The target is osmotically-inducible protein Y from an unclassified member of the Acidobacteriota, possibly just one domain of it. The site considered here spans a helix, the following loop and a short strand.

Target sequence: MITRQLVRRTAAAITIAWLLPLMFAACGKTVGETIDDATITARVKTALLNDPQVGGMKIDVDTTQGVVTMSGTVKDRAEETRAVELARKTPGVKDVKSTLQVNPQ

The starting binder is a nanobody: QVKLEESGGGSVQTGGSLRLTCAASGRISRNYYMGWFRQAPGKEREFVSGISVLLGITGYADSVKGRFTISRDNAKNTVDLQMNSLKPEDTAIYYCAAIDLSGGVSINSDDIYWGQGTQVTVSS

Modelled complex:
């Protein structure tokens, strides 16, 4: 006859609290990331300032509900394309609207 | 207003290292971009590296990527540029700049705060 007690092994009451931050970080990167508009604006402006091609231009950035609007003047279409590209790659940006004027003067 | 003070410049040989510090004082918000720009004799001032103080997002010119590292100390309102593997073409006056991110974005804007500059000289 095999009589085994259901012996409770040491249920590790290990503090799992230290693993919770990892789950929050993963959630923040996947789906439904919510970033306020002021943070998105600061991110886009930072990306523009860090780019040697567009950092010399006067580009105004506004963000409403994740939609970035860019206005100002650039020298050519390549600079406009680059600025829009940088904005689109920015985390939290849902869409980009360009009102940039191309003025080669 | 904001005042910027650069330190850490000097002379080194090719392959050497220097660490620049920019200290900001005055009305400092956390919504500033701080950057390093440099100007060699007879050349226009060029972007080197920058950081969003609030977000910690960094950027580098292609010519310095992998050699230079920008970092911040939010408690001291300082930004550092660690410059490794220095080359003679890195010789320039290095300027710290601070730009309020609540306005327009341009390095030619009148709203940019500039330091006085610190000389970096890299000899062969």

Numbering is sequential along each chain, not an antibody scheme. All structures and binding effects described here are computed, and none is measured. Each design makes substitutions in the parent, the best binder so far.

What happens with Y33R and I57L? In CDR1, Y33 rests against target T46, L49 and N50 and hydrogen-bonds to N50. In CDR2, I57 meets target R43 and T46.

Prediction: A large loss, with no reliable placement of the binder. Arginine may be a poor substitute for a ring lying on the helix, though the two substitutions are not separated here.

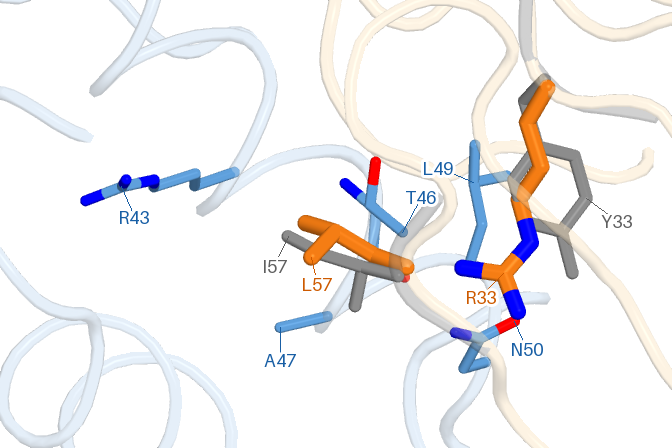
Y33R and I57L near target R43, T46, L49 and N50, with old side chains gray, new ones orange and target residues blue. In every panel, a dashed line is a polar contact in that particular model; a bond that most other predictions lack is treated as absent in the text.

What about Y33A with S102A? Y33 has the same helix contacts, while S102 in CDR3 only grazes target K45.

Prediction: This is a far poorer predicted binder. Its position is uncertain, but alanine probably cannot cover the surface that tyrosine does.

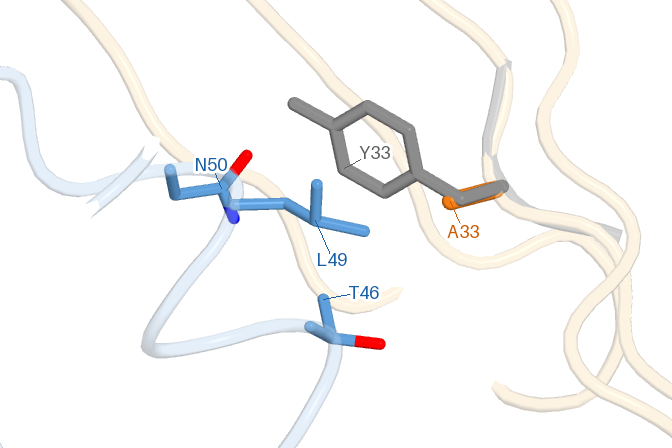
Y33A beside target T46, L49 and N50.

How do L55F and L101K fare? L55 lies against target A42 and R43, and L101 meets target K45 through packing and a backbone hydrogen bond.

Prediction: The design is predicted to bind much more weakly, and no dependable complex emerges. Lysine may be repelled by target K45, or phenylalanine may crowd the helix.

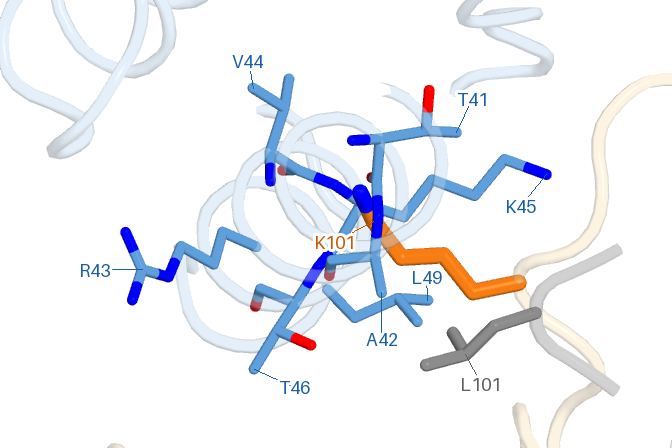
L101K near target A42, K45, T46 and L49.

What follows from G59I and S106G? Binder G59 brushes target N50, and S106 leans on target K58.

Prediction: A predicted loss. Without a trustworthy binding geometry, contacts cannot explain it.

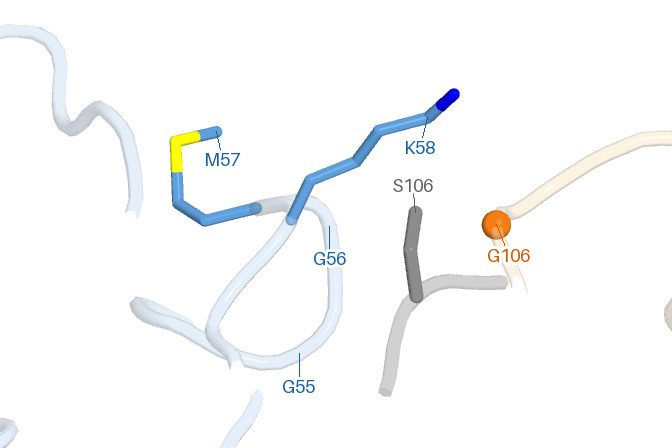
S106G beside target G55 through K58.

What do Y33W and I99D do together? Y33 covers target T46, L49 and N50, and I99 in CDR3 also touches L49.

Prediction: This better predicted binder becomes the parent. The nanobody shifts, with W33 and D99 both against target L49 and W33 hydrogen-bonded to N50. Tryptophan plausibly suits this spot by combining a broad ring with a hydrogen-bond donor, but either substitution could supply the gain.

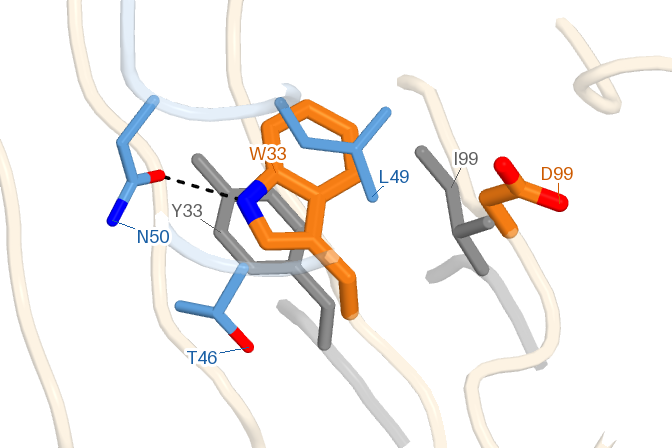
Y33W and I99D with target T46, L49 and N50.

Do I51K and S109R matter? Binder I51 has only glancing contact with target N50, as does S109 with target K45, K58 and D60.

Prediction: Computed binding is about the same, so the parent stays. Both new side chains remain peripheral. Binder E44 gains a salt bridge to target K75 while binder S52 leaves target T46, changes that may offset each other.

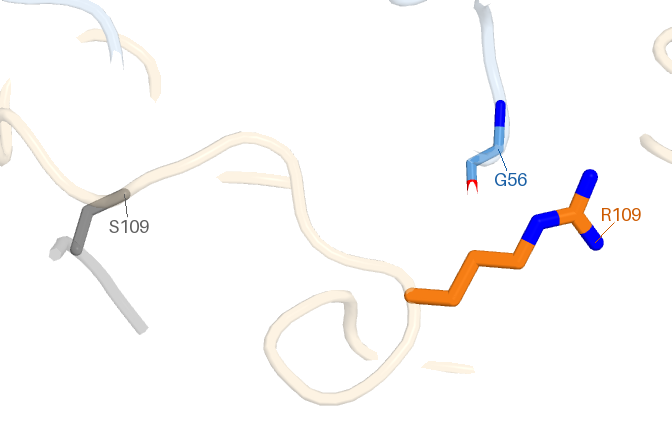
S109R near target G56.

What does G104A do alone? This CDR3 glycine skims target T41 and D62.

Prediction: Modelled binding hardly changes, and the parent is kept. The binder shifts, A104 grazes target I59 and D60, and the G103 backbone hydrogen-bonds to target K45. A methyl group seems tolerated without adding much.

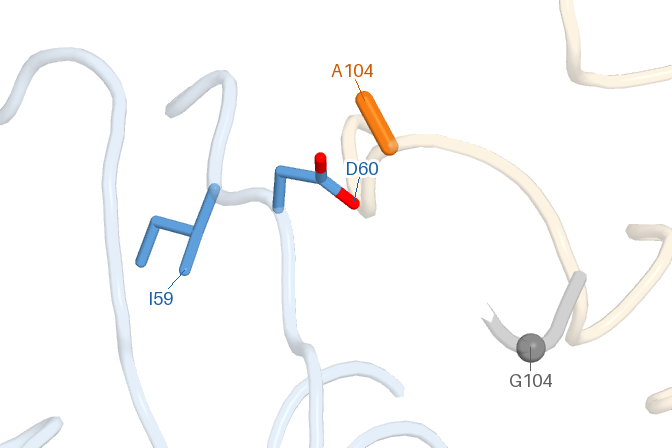
G104A beside target I59 and D60.

How does G59R combine with L101I? Binder G59 lies at the edge of target N50, and L101 now rests on target A42 and K45.

Prediction: The pair is predicted to bind more weakly and cannot be placed reliably. Arginine's bulk or isoleucine's branching near the backbone could be responsible.

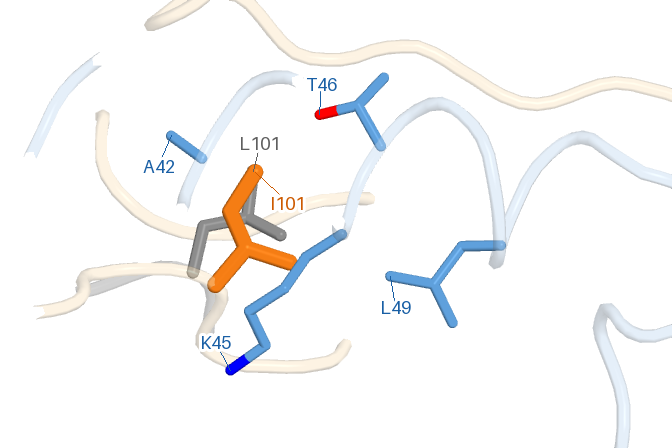
L101I with target A42, K45, T46 and L49.

What comes of S52G and G104D? Binder S52 sits against target T46, while G104 lightly touches target T41 and D62.

Prediction: This is a poorer predicted binder. G52 scarcely reaches T46, D104 finds no lasting partner, and L55 loses target R43. Thinner packing along the helix is a plausible cause, as is added negative charge near target D60 and D62.

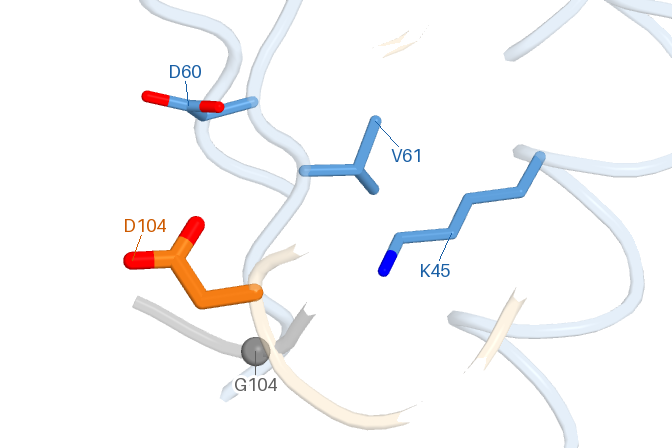
G104D near target K45, D60 and V61.

And V53L with I112L? Binder V53 has no consistent target contact, and I112 just reaches target L49.

Prediction: A predicted gain, and both substitutions are carried forward. Their own contacts stay as they were, but the binder moves: the G103 backbone hydrogen-bonds to target K45, V105 meets K45, and I107 meets target L48. The benefit may be indirect, through loop positioning.

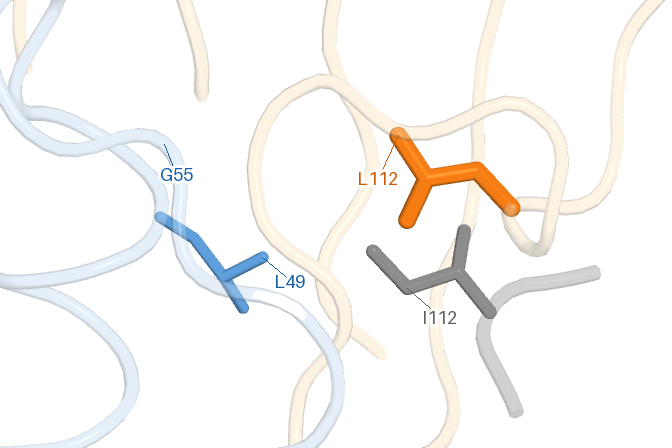
I112L near target L49 and G55.

What is the effect of G104M and V105P? The G104 backbone now hydrogen-bonds to target D60. V105 contacts target K45, L49 and I59, pairing backbones with I59.

Prediction: Weaker binding is expected. Both new residues make only faint contacts and I107 loses target I59, although the D100 backbone gains a bond to target K45. Proline lacks an amide hydrogen, which may disrupt pairing with the strand.

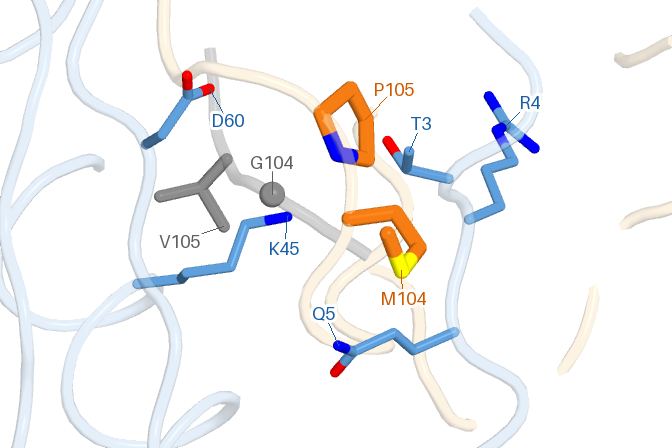
G104M and V105P with target R4, K45 and D60.

How does I51F fare alone? Binder I51 is barely within reach of target N50.

Prediction: It makes a poorer predicted binder. F51 remains marginal, while S52 loses target T46 and V105 loses target K45. A salt bridge from D99 and a backbone bond from D100 reach K45, and S106 meets target D60. The larger ring may disturb nearby packing more than these additions repay.

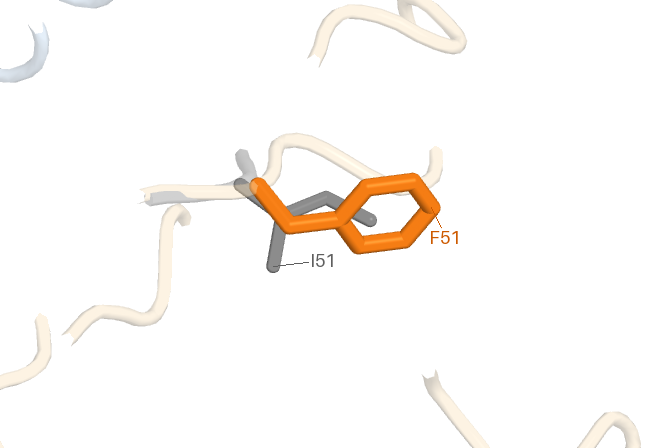
I51F, with no target residue close enough to be drawn.

What about S52Q and S106D? Binder S52 contacts target T46, while S106 now only brushes target L49, M57 and K58.

Prediction: The result is a predicted loss. Q52 keeps T46, D106 meets target V61, and D99 and D100 again engage target K45. However, L55 leaves target A42 and R43, and I107 leaves target I59. The longer glutamine may push CDR2 off the helix.

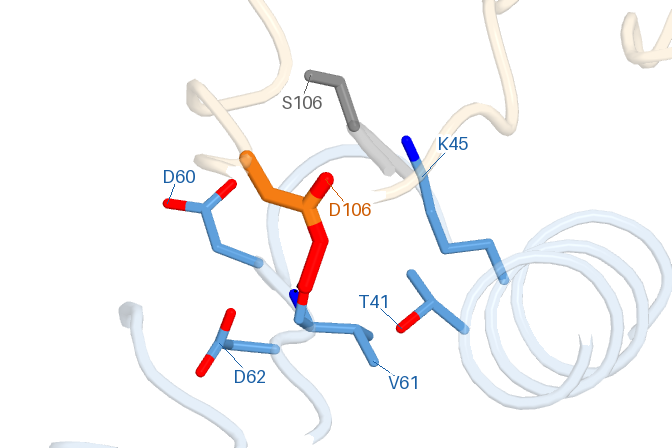
S106D near target K45, D60, V61 and D62.

What happens with W33V and I107H? W33 covers target L49 and hydrogen-bonds to N50. I107 nestles among target L48, L49, V54 and I59, with a backbone bond to target G56.

Prediction: A large predicted loss, leaving no credible binding geometry. This fits a need for a ring at binder position 33, although histidine may contribute.

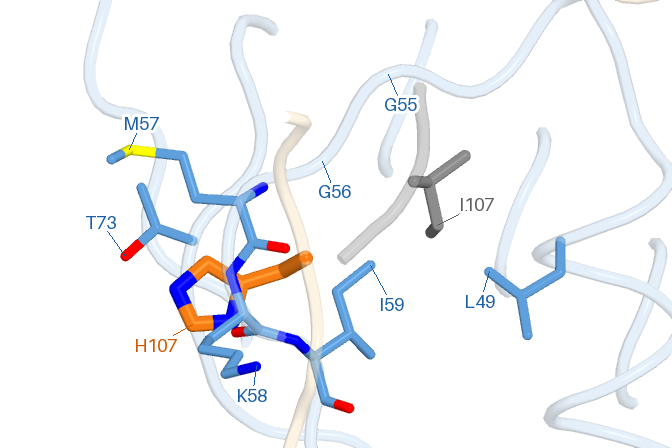
I107H near target L49, G56 and I59.

What does I107R do alone? I107 occupies that same hydrophobic patch and bonds to the backbone of target G56.

Prediction: The design is predicted to bind more tightly and becomes the parent. R107 lies against target L49 and hydrogen-bonds to its backbone. The D100 backbone gains a bond to target K45, while V105 loses its packing there. Arginine's long stem and polar tip may together outweigh isoleucine's wider hydrophobic contact.

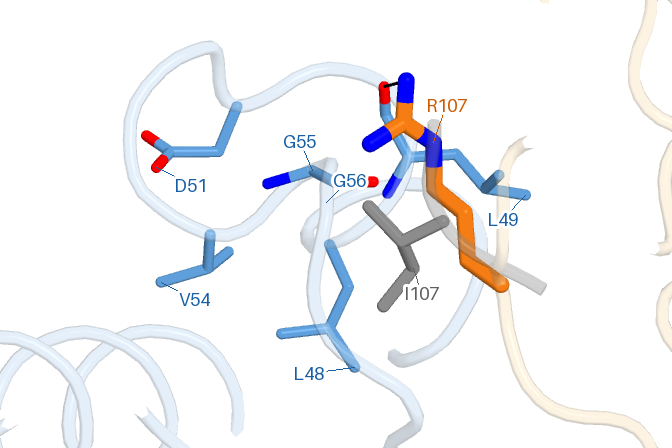
I107R with target L48, L49, V54 and G56.

How do G59S and L101I fare? Binder G59 grazes target N50, and L101 spans target A42 and K45.

Prediction: This is a far poorer predicted binder. S59 contacts N50 and hydrogen-bonds to its backbone, but I101 keeps only K45. Losing A42 may be costly, yet both designs with L101I also replace G59, so the glycine could matter instead.

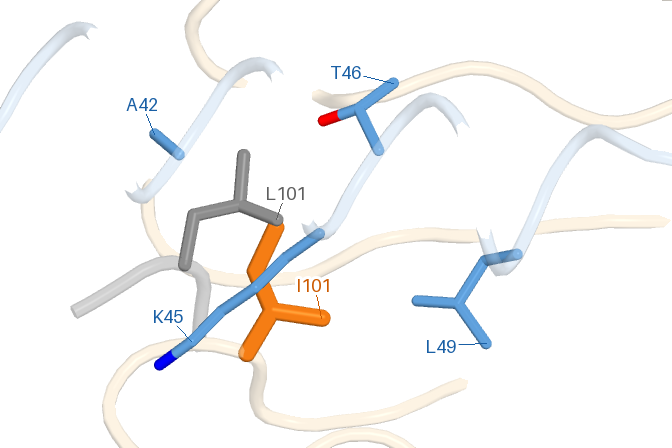
L101I beside target A42, K45, T46 and L49.

What does I57L do by itself? In this parent, binder I57 rests on target T46.

Prediction: Expected binding is essentially unchanged, and the parent stays. L57 keeps the T46 contact. This tolerance suggests that Y33R drives the first design's loss, although the parents differ.

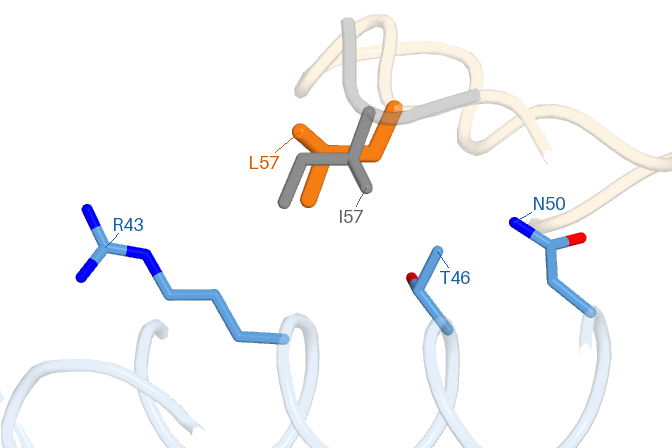
I57L near target R43, T46 and N50.

The best design overall carries Y33W, V53L, I99D, I107R and I112L. It is a far better predicted binder than the start, with moderate confidence in its modelled interface.

Final sequence: QVKLEESGGGSVQTGGSLRLTCAASGRISRNYWMGWFRQAPGKEREFVSGISLLLGITGYADSVKGRFTISRDNAKNTVDLQMNSLKPEDTAIYYCAADDLSGGVSRNSDDLYWGQGTQVTVSS

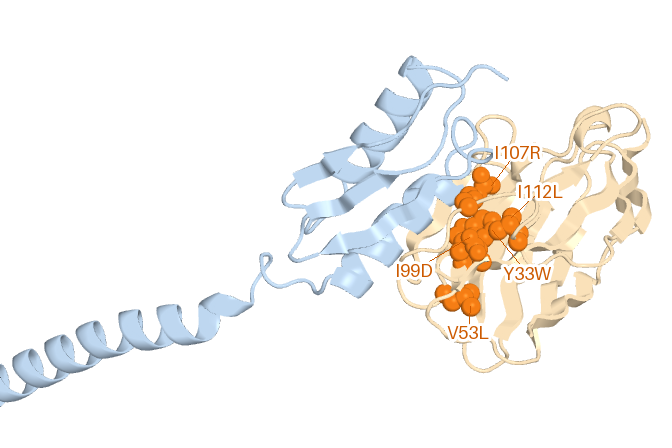
The whole final complex, with the target pale blue, the binder pale orange and side chains that differ from the start as orange spheres.

What does this target want from a binder?

The predictions favor close coverage of its helix. Around target L49 and N50, that means an aromatic hydrogen-bond donor at binder position 33 and arginine at 107, supported by binder F47 and D99. Target T46 is met by a small serine at binder position 52 and isoleucine or leucine at 57. Binder leucines 55 and 101 cover target A42, R43 and K45. CDR3 also supplies backbone hydrogen bonds, from D100 and S102 to target K45 and from G104 to target V61.

The predictions disfavor phenylalanine at binder position 51. On the weaker evidence of paired substitutions, they also discourage removing the ring at 33, replacing S52, G59 or L101, and placing proline at 105. An extra salt bridge or hydrogen bond does not ensure a predicted gain, particularly when packing on the helix is lost.